The target is a DUF4214 domain-containing protein from Myxococcia, and the sequence here may be one domain of it. Its site is largely helical, with a hydrophobic stretch bordered by loops and polar side chains.

Target sequence: MTRLLLLCALAAACTTTYDYDPTSVGDAEGGDRAPRSKSSSQFLRGVYADLLGRTPQTYDFTLQVNGVTQFTLPLDEQAQLVTVLDGIGDPLPMRNLLVNGLLHSTEVAIPDKASVADPAAYVRKQFTGLLGRDPNVYELQAFTDAWARDPAVNPRTVIRAIVASREYQSQ

Starting minibinder, 66 residues: ELKPLLEYLKEQGGSEAMEEVYELFEKELKKVSDEEERRRLIPRFIRIMIIMFNFFRRFGRRRRWW

Computed backbone of the complex, before any changes:
């Protein structure tokens, strides 16, 4: 029963994703709230380009049972993730979960903290790459002080903090 | 209703991040007292959980736990 229900749910999600063409989702996210916040589509294209160097793409989903392929379906990654972001009232928590997932991707080269010789230079590089500007003195000092003080602050958390900012999330 | 799916997806090698997705949806469902609205939201959240399960599998380490 559980395997049959999962197969039905996965197939329905895959089928619905195709029927749920992203051209029809703008009203849920992109309506009259869009002038200050990025739409789901804009956010996804931007964050993929900034972090992975590519846009979301079609990928093959393969269902295997006991190592035996049952079916393979092409899935539109952008359409699926727009469905995710538009499916909850405040998309910000979900956007943060997506960013964290991307930052653990093998497609993203994230240096170990110990290998970064100049944290200030690293922070400036991330600001220019993600926001198109240098950090101001306060921002730079805040990040470099946290880097020195807090072992939980590392290259990944620096990028995550900038992407989570209102400035990055806005047009 | 979402908890059995979460446990199944974790059994299938789902990321530990799926618990955060689940907790977000449980928080949203607690805000809704109308049973008909809850019935509409649950299938949507199930669909999103399946999408996020596949997303984390593609971008995390294989069979990852954060």
């Amino acid at each position: 029963m559980t395997r049959l229900l999962l197969l039905c749910a996965l197939a329905a999600a895959c089928t619905t994703t195709y029927d749920y063409d992203p051209t029809s989702v703008g009203d849920a996210e992109g309506g009259d709230r869009a002038p200050r916040s990025k739409s789901s589509s804009q956010f996804l294209r931007g964050v993929y380009a900034d972090l992975l160097g590519r846009t979301p793409q079609t990928y093959d989903f393969t269902l295997q049972v006991n190592g035996v392929t049952q079916f393979t379906l092409p899935l539109d990654e952008q359409a699926q993730l727009v469905t995710v972001l538009d499916g909850i009232g405040d998309p910000l928590p979900m956007r943060n979960l997506l960013v964290n997932g991307l930052l653990h991707s093998t497609e993203v080269a994230i240096p170990d903290k110990a290998s970064v010789a100049d944290p200030a230079a690293y922070v400036r590089k991330q600001f220019t790459g993600l926001l198109g500007r240098d950090p101001n003195v306060y921002e730079l000092q805040a990040f470099t002080d946290a880097w020195a003080r807090d072992p939980a602050v590392n290259p990944r958390t620096v990028i995550r903090a900038i992407v989570a900012s209102r400035e990055y999330q806005s047009q | 209703e979402l908890k059995p799916l979460l446990e199944y997806l974790k059994e299938q090698g789902g990321s530990e991040a799926m618990e955060e997705v689940y907790e977000l949806f449980e928080k949203e469902l607690k805000k809704v007292s109308d049973e008909e609205e809850r019935r509409r939201l649950i299938p949507r959240f199930i669909r999103i959980m399946i999408i996020m399960f596949n997303f984390f599998r593609r971008f995390g380490r294989r069979r990852r736990w954060w």

All structures and binding effects described here are computed predictions, not measurements. Each round makes substitutions in the current lead, the best binder so far. At the outset, the binder's second helix lies against target I88, P93, M94 and L97, while its third covers target V84, L98, L102 and their neighbours.

Q: What does R to E at position 64 do? This binder loop arginine has no stable target contact.

A: Predicted binding is essentially unchanged. The binder shifts, but the glutamate finds no lasting partner either, suggesting that charge matters little here.

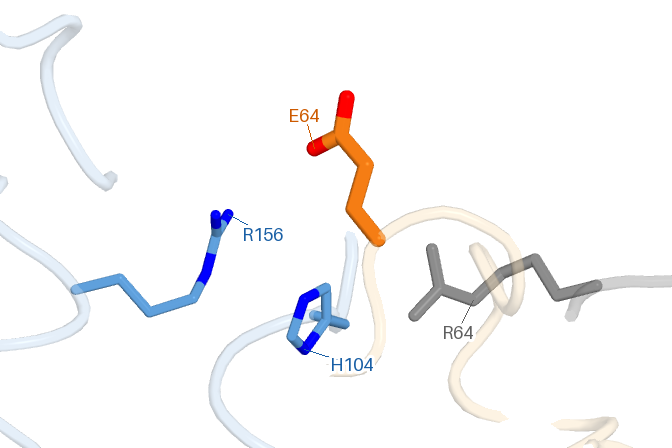
R to E at position 64 near target H104 and R156, with the old binder overlaid on the new pose (old side chain gray, new orange, target blue). In every panel, a dashed line is a polar contact in that particular model; the text follows the consensus of the predictions, so the two can differ.

Q: What if R to E at position 64 joins L to A at position 6 and W to Q at position 66? Of the old residues, only W66 rests on the target, at G101.

A: The variant is about level by the score. Binder A6 and Q66 hold no contacts and E64 grazes target H104, so the terminal tryptophan seems dispensable.

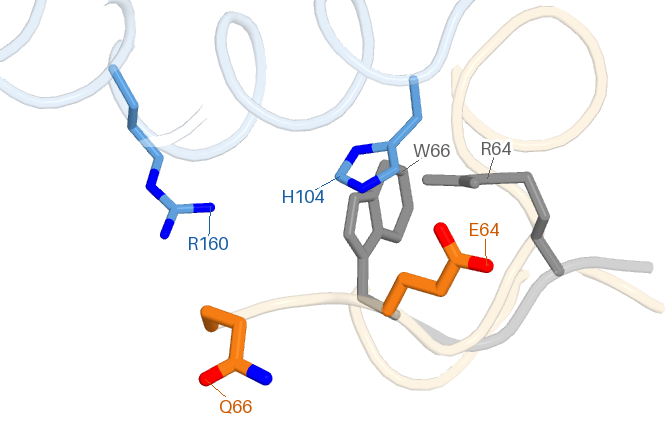
W to Q at position 66 and R to E at position 64, overlaid near target H104 and R160.

Q: How does F to N at position 55 fare? This third-helix ring sits against target L81, L98, G101 and L102.

A: It is predicted to destabilize the complex severely. No reliable pose emerges, probably because a small polar amide cannot replace a ring among leucines.

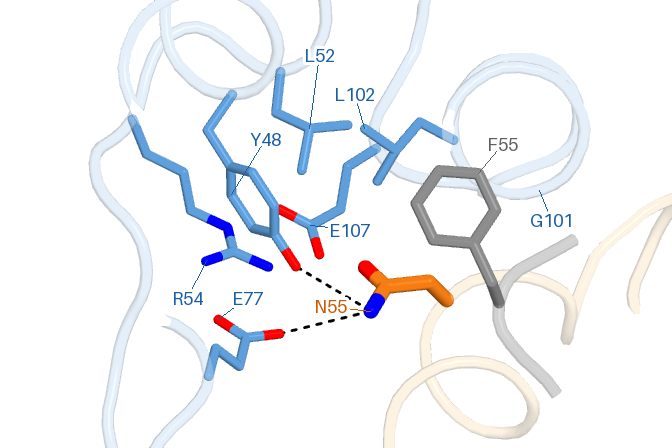
F to N at position 55, with target residues including G101 and L102.

Q: What follows from E to D at position 28, R to K at position 44 and R to A at position 64? Binder E28 touches target I88, binder R44 touches target G87, and binder R64 is free.

A: Predicted binding hardly changes. In a shifted pose, binder D28 hydrogen-bonds to the target's G89 backbone, perhaps offsetting the lysine's fainter contact with target G87.

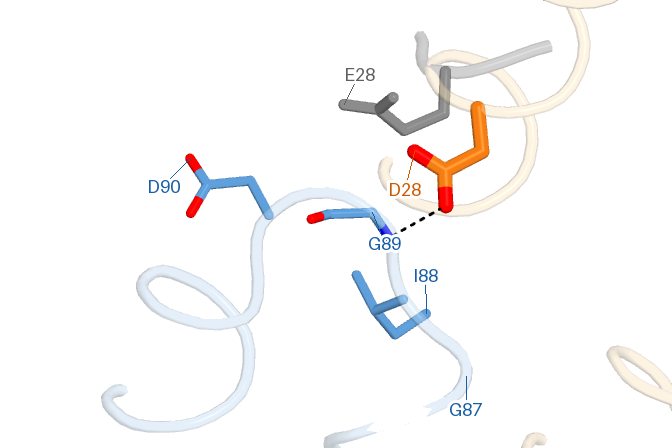
E to D at position 28 beside target I88, G89 and D90.

Q: And R to K at position 47, where the third-helix arginine leans on target A13 and T83?

A: The two designs are comparable by the score. The lysine only brushes target T83, so the arginine's contacts appear to contribute little.

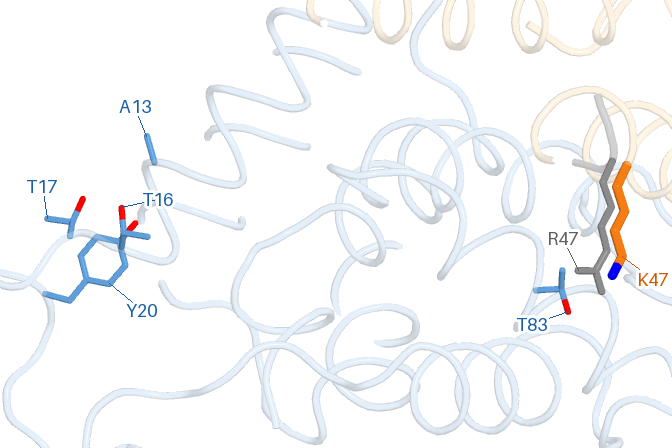
R to K at position 47 near target A13 and T83.

Q: What about Y to S at position 8, R to Q at position 44 and F to W at position 59? The tyrosine meets target L6, the arginine target G87, and the phenylalanine target E77, L102 and S105.

A: Together they are predicted to weaken binding greatly. The binder cannot be placed with confidence. Tryptophan may be too bulky, but no substitution is isolated.

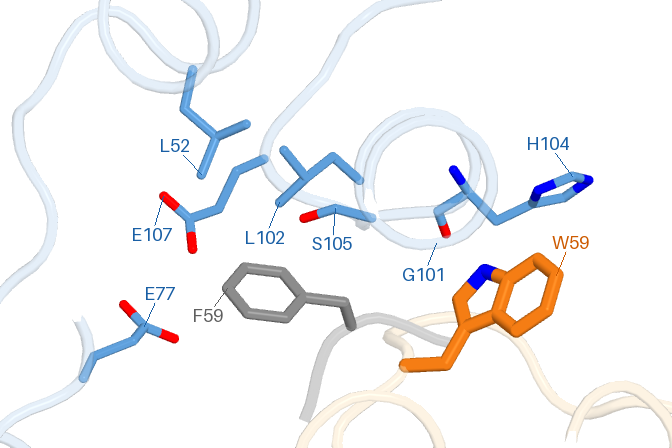
F to W at position 59, laid onto the earlier pose near target E77, L102 and S105.

Q: What happens with I to A at position 51? This third-helix isoleucine lies on target Q80 and V84.

A: The substitution is predicted to destabilize the complex. Alanine reaches only target Q80, and binder F55 loses target G101. Reduced hydrophobic coverage is the likely cost.

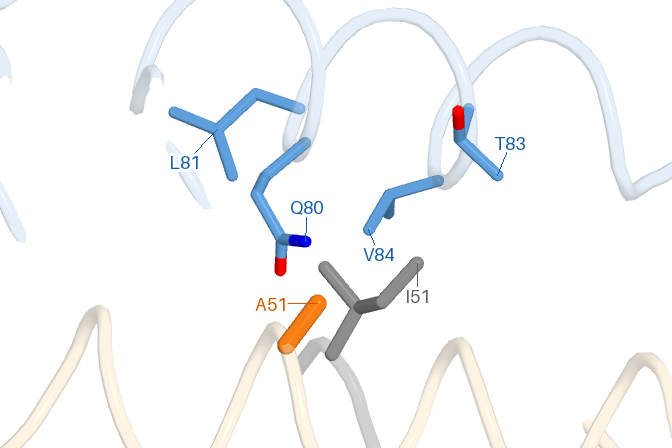
I to A at position 51 opposite target Q80 and V84.

Q: How do R to K at position 47, R to G at position 63 and W to G at position 66 combine? Binder R47 contacts target A13 and T83, binder R63 nothing consistently, and binder W66 target G101.

A: Predicted stability stays much the same, leaving the starting design as the current lead. The lysine keeps target T83, while binder R64 and W65 pick up target H104 and N100, respectively. The tail seems adaptable.

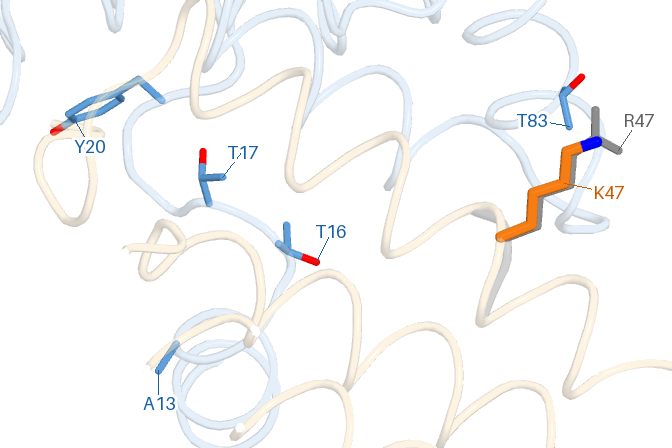
R to K at position 47 with target A13, T16 and T83.

Q: What comes of L to I at position 24? This second-helix leucine touches target P93.

A: The substitution is predicted to strengthen binding and enters the current lead. Isoleucine nestles among target I88, P93, M94 and L97, although binder F25 loses target I88 and M94. Binder E28 also gains hydrogen bonds to the target's G89 and D90 backbone. Branching nearer the main chain may seat this helix more snugly.

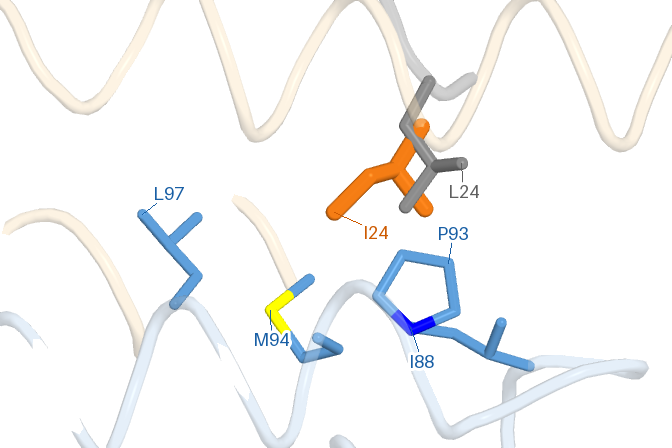
L to I at position 24 among target I88, P93, M94 and L97.

Q: How does E to W at position 28 compare? The glutamate now touches target I88 and bonds to the target's G89 and D90 backbone.

A: It is inferior by the score. Tryptophan lies against target G89 without those hydrogen bonds, which a ring's packing apparently cannot replace.

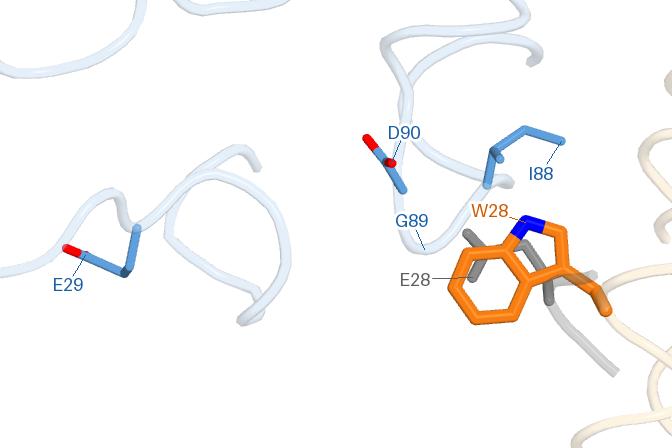
E to W at position 28 beside target G89 and D90.

Q: What of R to N at position 44, N to W at position 54 and F to L at position 55? The arginine bonds to the target's G87 backbone, the asparagine touches target F61, and the phenylalanine meets target L81, L98, G101 and L102.

A: The set is predicted to destabilize the complex sharply, and gives no trustworthy pose. Losing binder F55 is a plausible cause, given the asparagine result there, but the other substitutions may contribute.

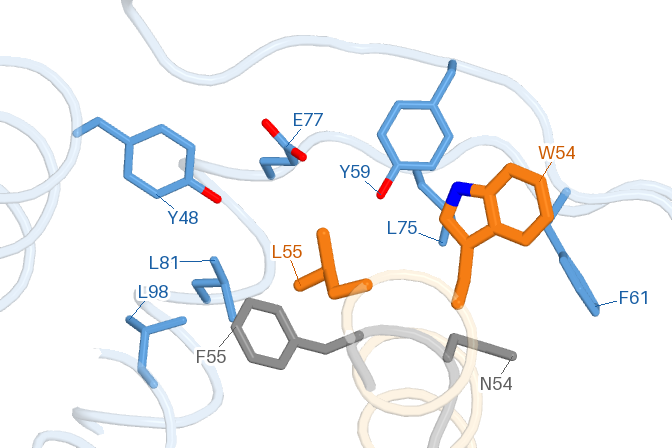
F to L at position 55 and N to W at position 54 near target F61, L81 and L98.

Q: What does E to K at position 28 do, where the glutamate engages target I88, G89 and D90?

A: It is predicted to weaken binding. The hydrogen bonds vanish, the pose shifts, and binder I24 leaves target I88 and M94. Lysine cannot accept hydrogen bonds from backbone amides, which probably explains the loss.

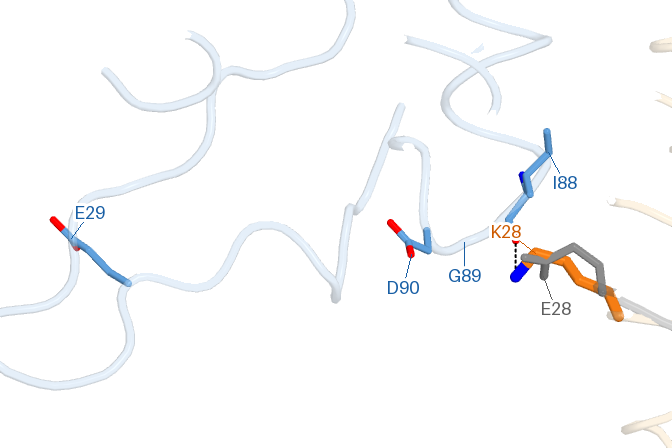
E to K at position 28 near target I88 and D90.

Q: How about R to V at position 47, I to F at position 48 and F to Y at position 59? In the current lead, the arginine contacts target A13, T16 and T83, the isoleucine target V84 and G87, and the phenylalanine target L102 and S105.

A: By the score, this variant is far inferior. The binder moves, with valine on target Q80, the new phenylalanine on target L81 and V84, and tyrosine bonding to the target's H104 and S105 backbone. Added bulk may displace the second helix, which loses contacts, though the substitutions cannot be separated.

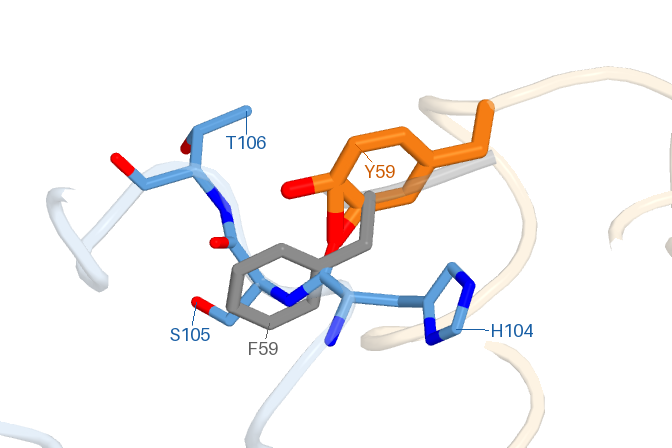
F to Y at position 59, with the old binder overlaid on the new pose near target H104 and S105.

Q: What results from Y to F at position 8, E to N at position 28 and N to Y at position 54? The old residues contact, respectively, target L6, the target's I88 to D90 loop, and target F61.

A: The combination is predicted to weaken binding. Binder F8 loses its contact, binder Y54 keeps target F61, and binder N28 merely skims the loop. The missing carboxylate is again a suspect.

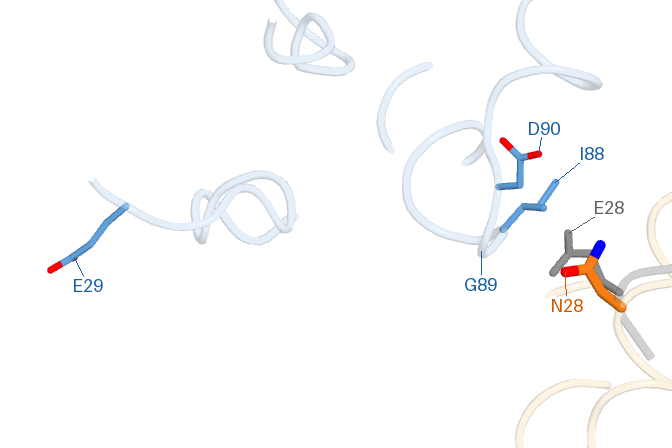
E to N at position 28 beside target I88 and G89.

Q: And E to Y at position 20, I to L at position 51 and N to Y at position 54? The glutamate touches target L97, the isoleucine target Q80, T83 and V84, and the asparagine target F61.

A: Predicted binding is about equal. Those contacts all persist, suggesting leucine supplies the bulk alanine lacks. Binder Y54 adds target L75 and a backbone hydrogen bond to target L10, and the contacts do not explain why no gain follows.

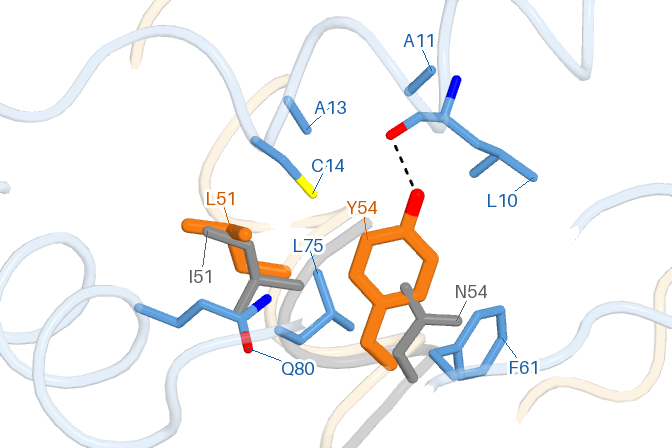
I to L at position 51 and N to Y at position 54 near target L10, F61 and Q80.

Q: What is the effect of I to R at position 24, F to Y at position 45 and R to D at position 47? The isoleucine sits among target I88, P93, M94 and L97, the phenylalanine grazes target G87, and the arginine meets target A13, T16 and T83.

A: This round is predicted to destabilize the complex greatly. Binder Y45 still grazes target G87, and binder D47 keeps only target A13. Binder R24 bonds to the target's D90 backbone but retains just P93 of the hydrophobic patch, and binder E28 loses its hold. Placing charge in that patch is one likely cause.

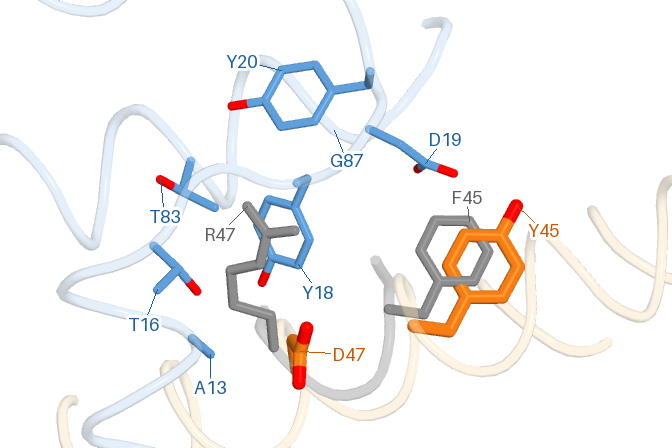
R to D at position 47 and F to Y at position 45 near target A13, T83 and G87.

Q: How do K to D at position 30, F to Y at position 45 and F to H at position 59 fare? Binder K30 has no lasting contact, binder F45 brushes target G87, and binder F59 rests on target L102 and S105.

A: They are predicted to stabilize the complex, and all pass into the current lead. The histidine keeps target L102, hydrogen-bonds to target Y48 and E77, and makes a backbone-to-backbone bond with target S105. Binder D30 and Y45 gain no contacts, so the compact polar ring is the likeliest contributor, though it is not tested alone.

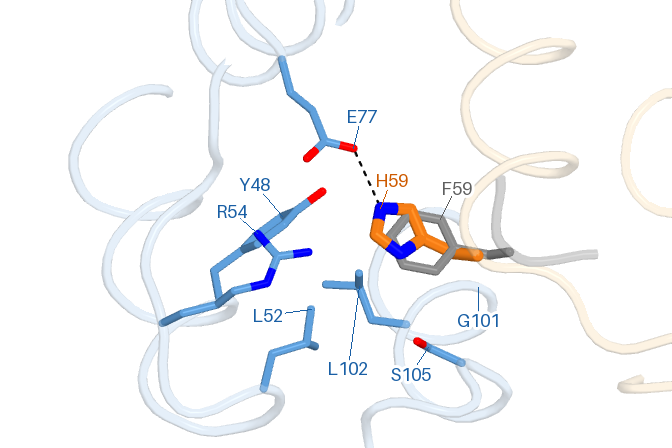
F to H at position 59 among target Y48, E77, L102 and S105.

The overall best design carries I24, D30, Y45 and H59. It is far superior to the start by the score, with a confidently predicted interface.

Final sequence: ELKPLLEYLKEQGGSEAMEEVYEIFEKELDKVSDEEERRRLIPRYIRIMIIMFNFFRRHGRRRRWW

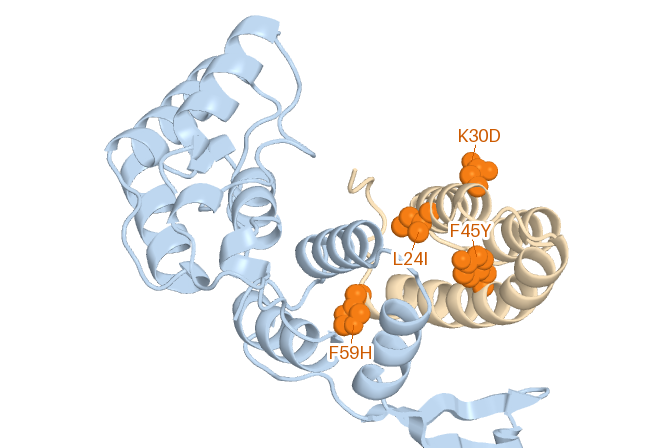
The final complex, with target pale blue, binder pale orange and side chains that differ from the start as orange spheres.

Against this target, the predictions favor a hydrophobic centre with hydrogen bonds at its edges. In the centre, they favor binder F55 among the target's leucines, isoleucine at position 24 beside target P93 and M94, and isoleucine or leucine at position 51 over target V84. At the edges, they favor an acidic residue at binder position 28 for the target's G89 and D90 backbone and, less certainly, histidine at position 59 for target Y48 and E77.

They argue against a small polar residue at binder position 55, shrinking position 51 and removing the carboxylate at 28. Charge at 24 and larger rings at 48 or 59 also look unfavorable, though only combined substitutions support this. The binder's tail tolerates varied substitutions with little predicted effect.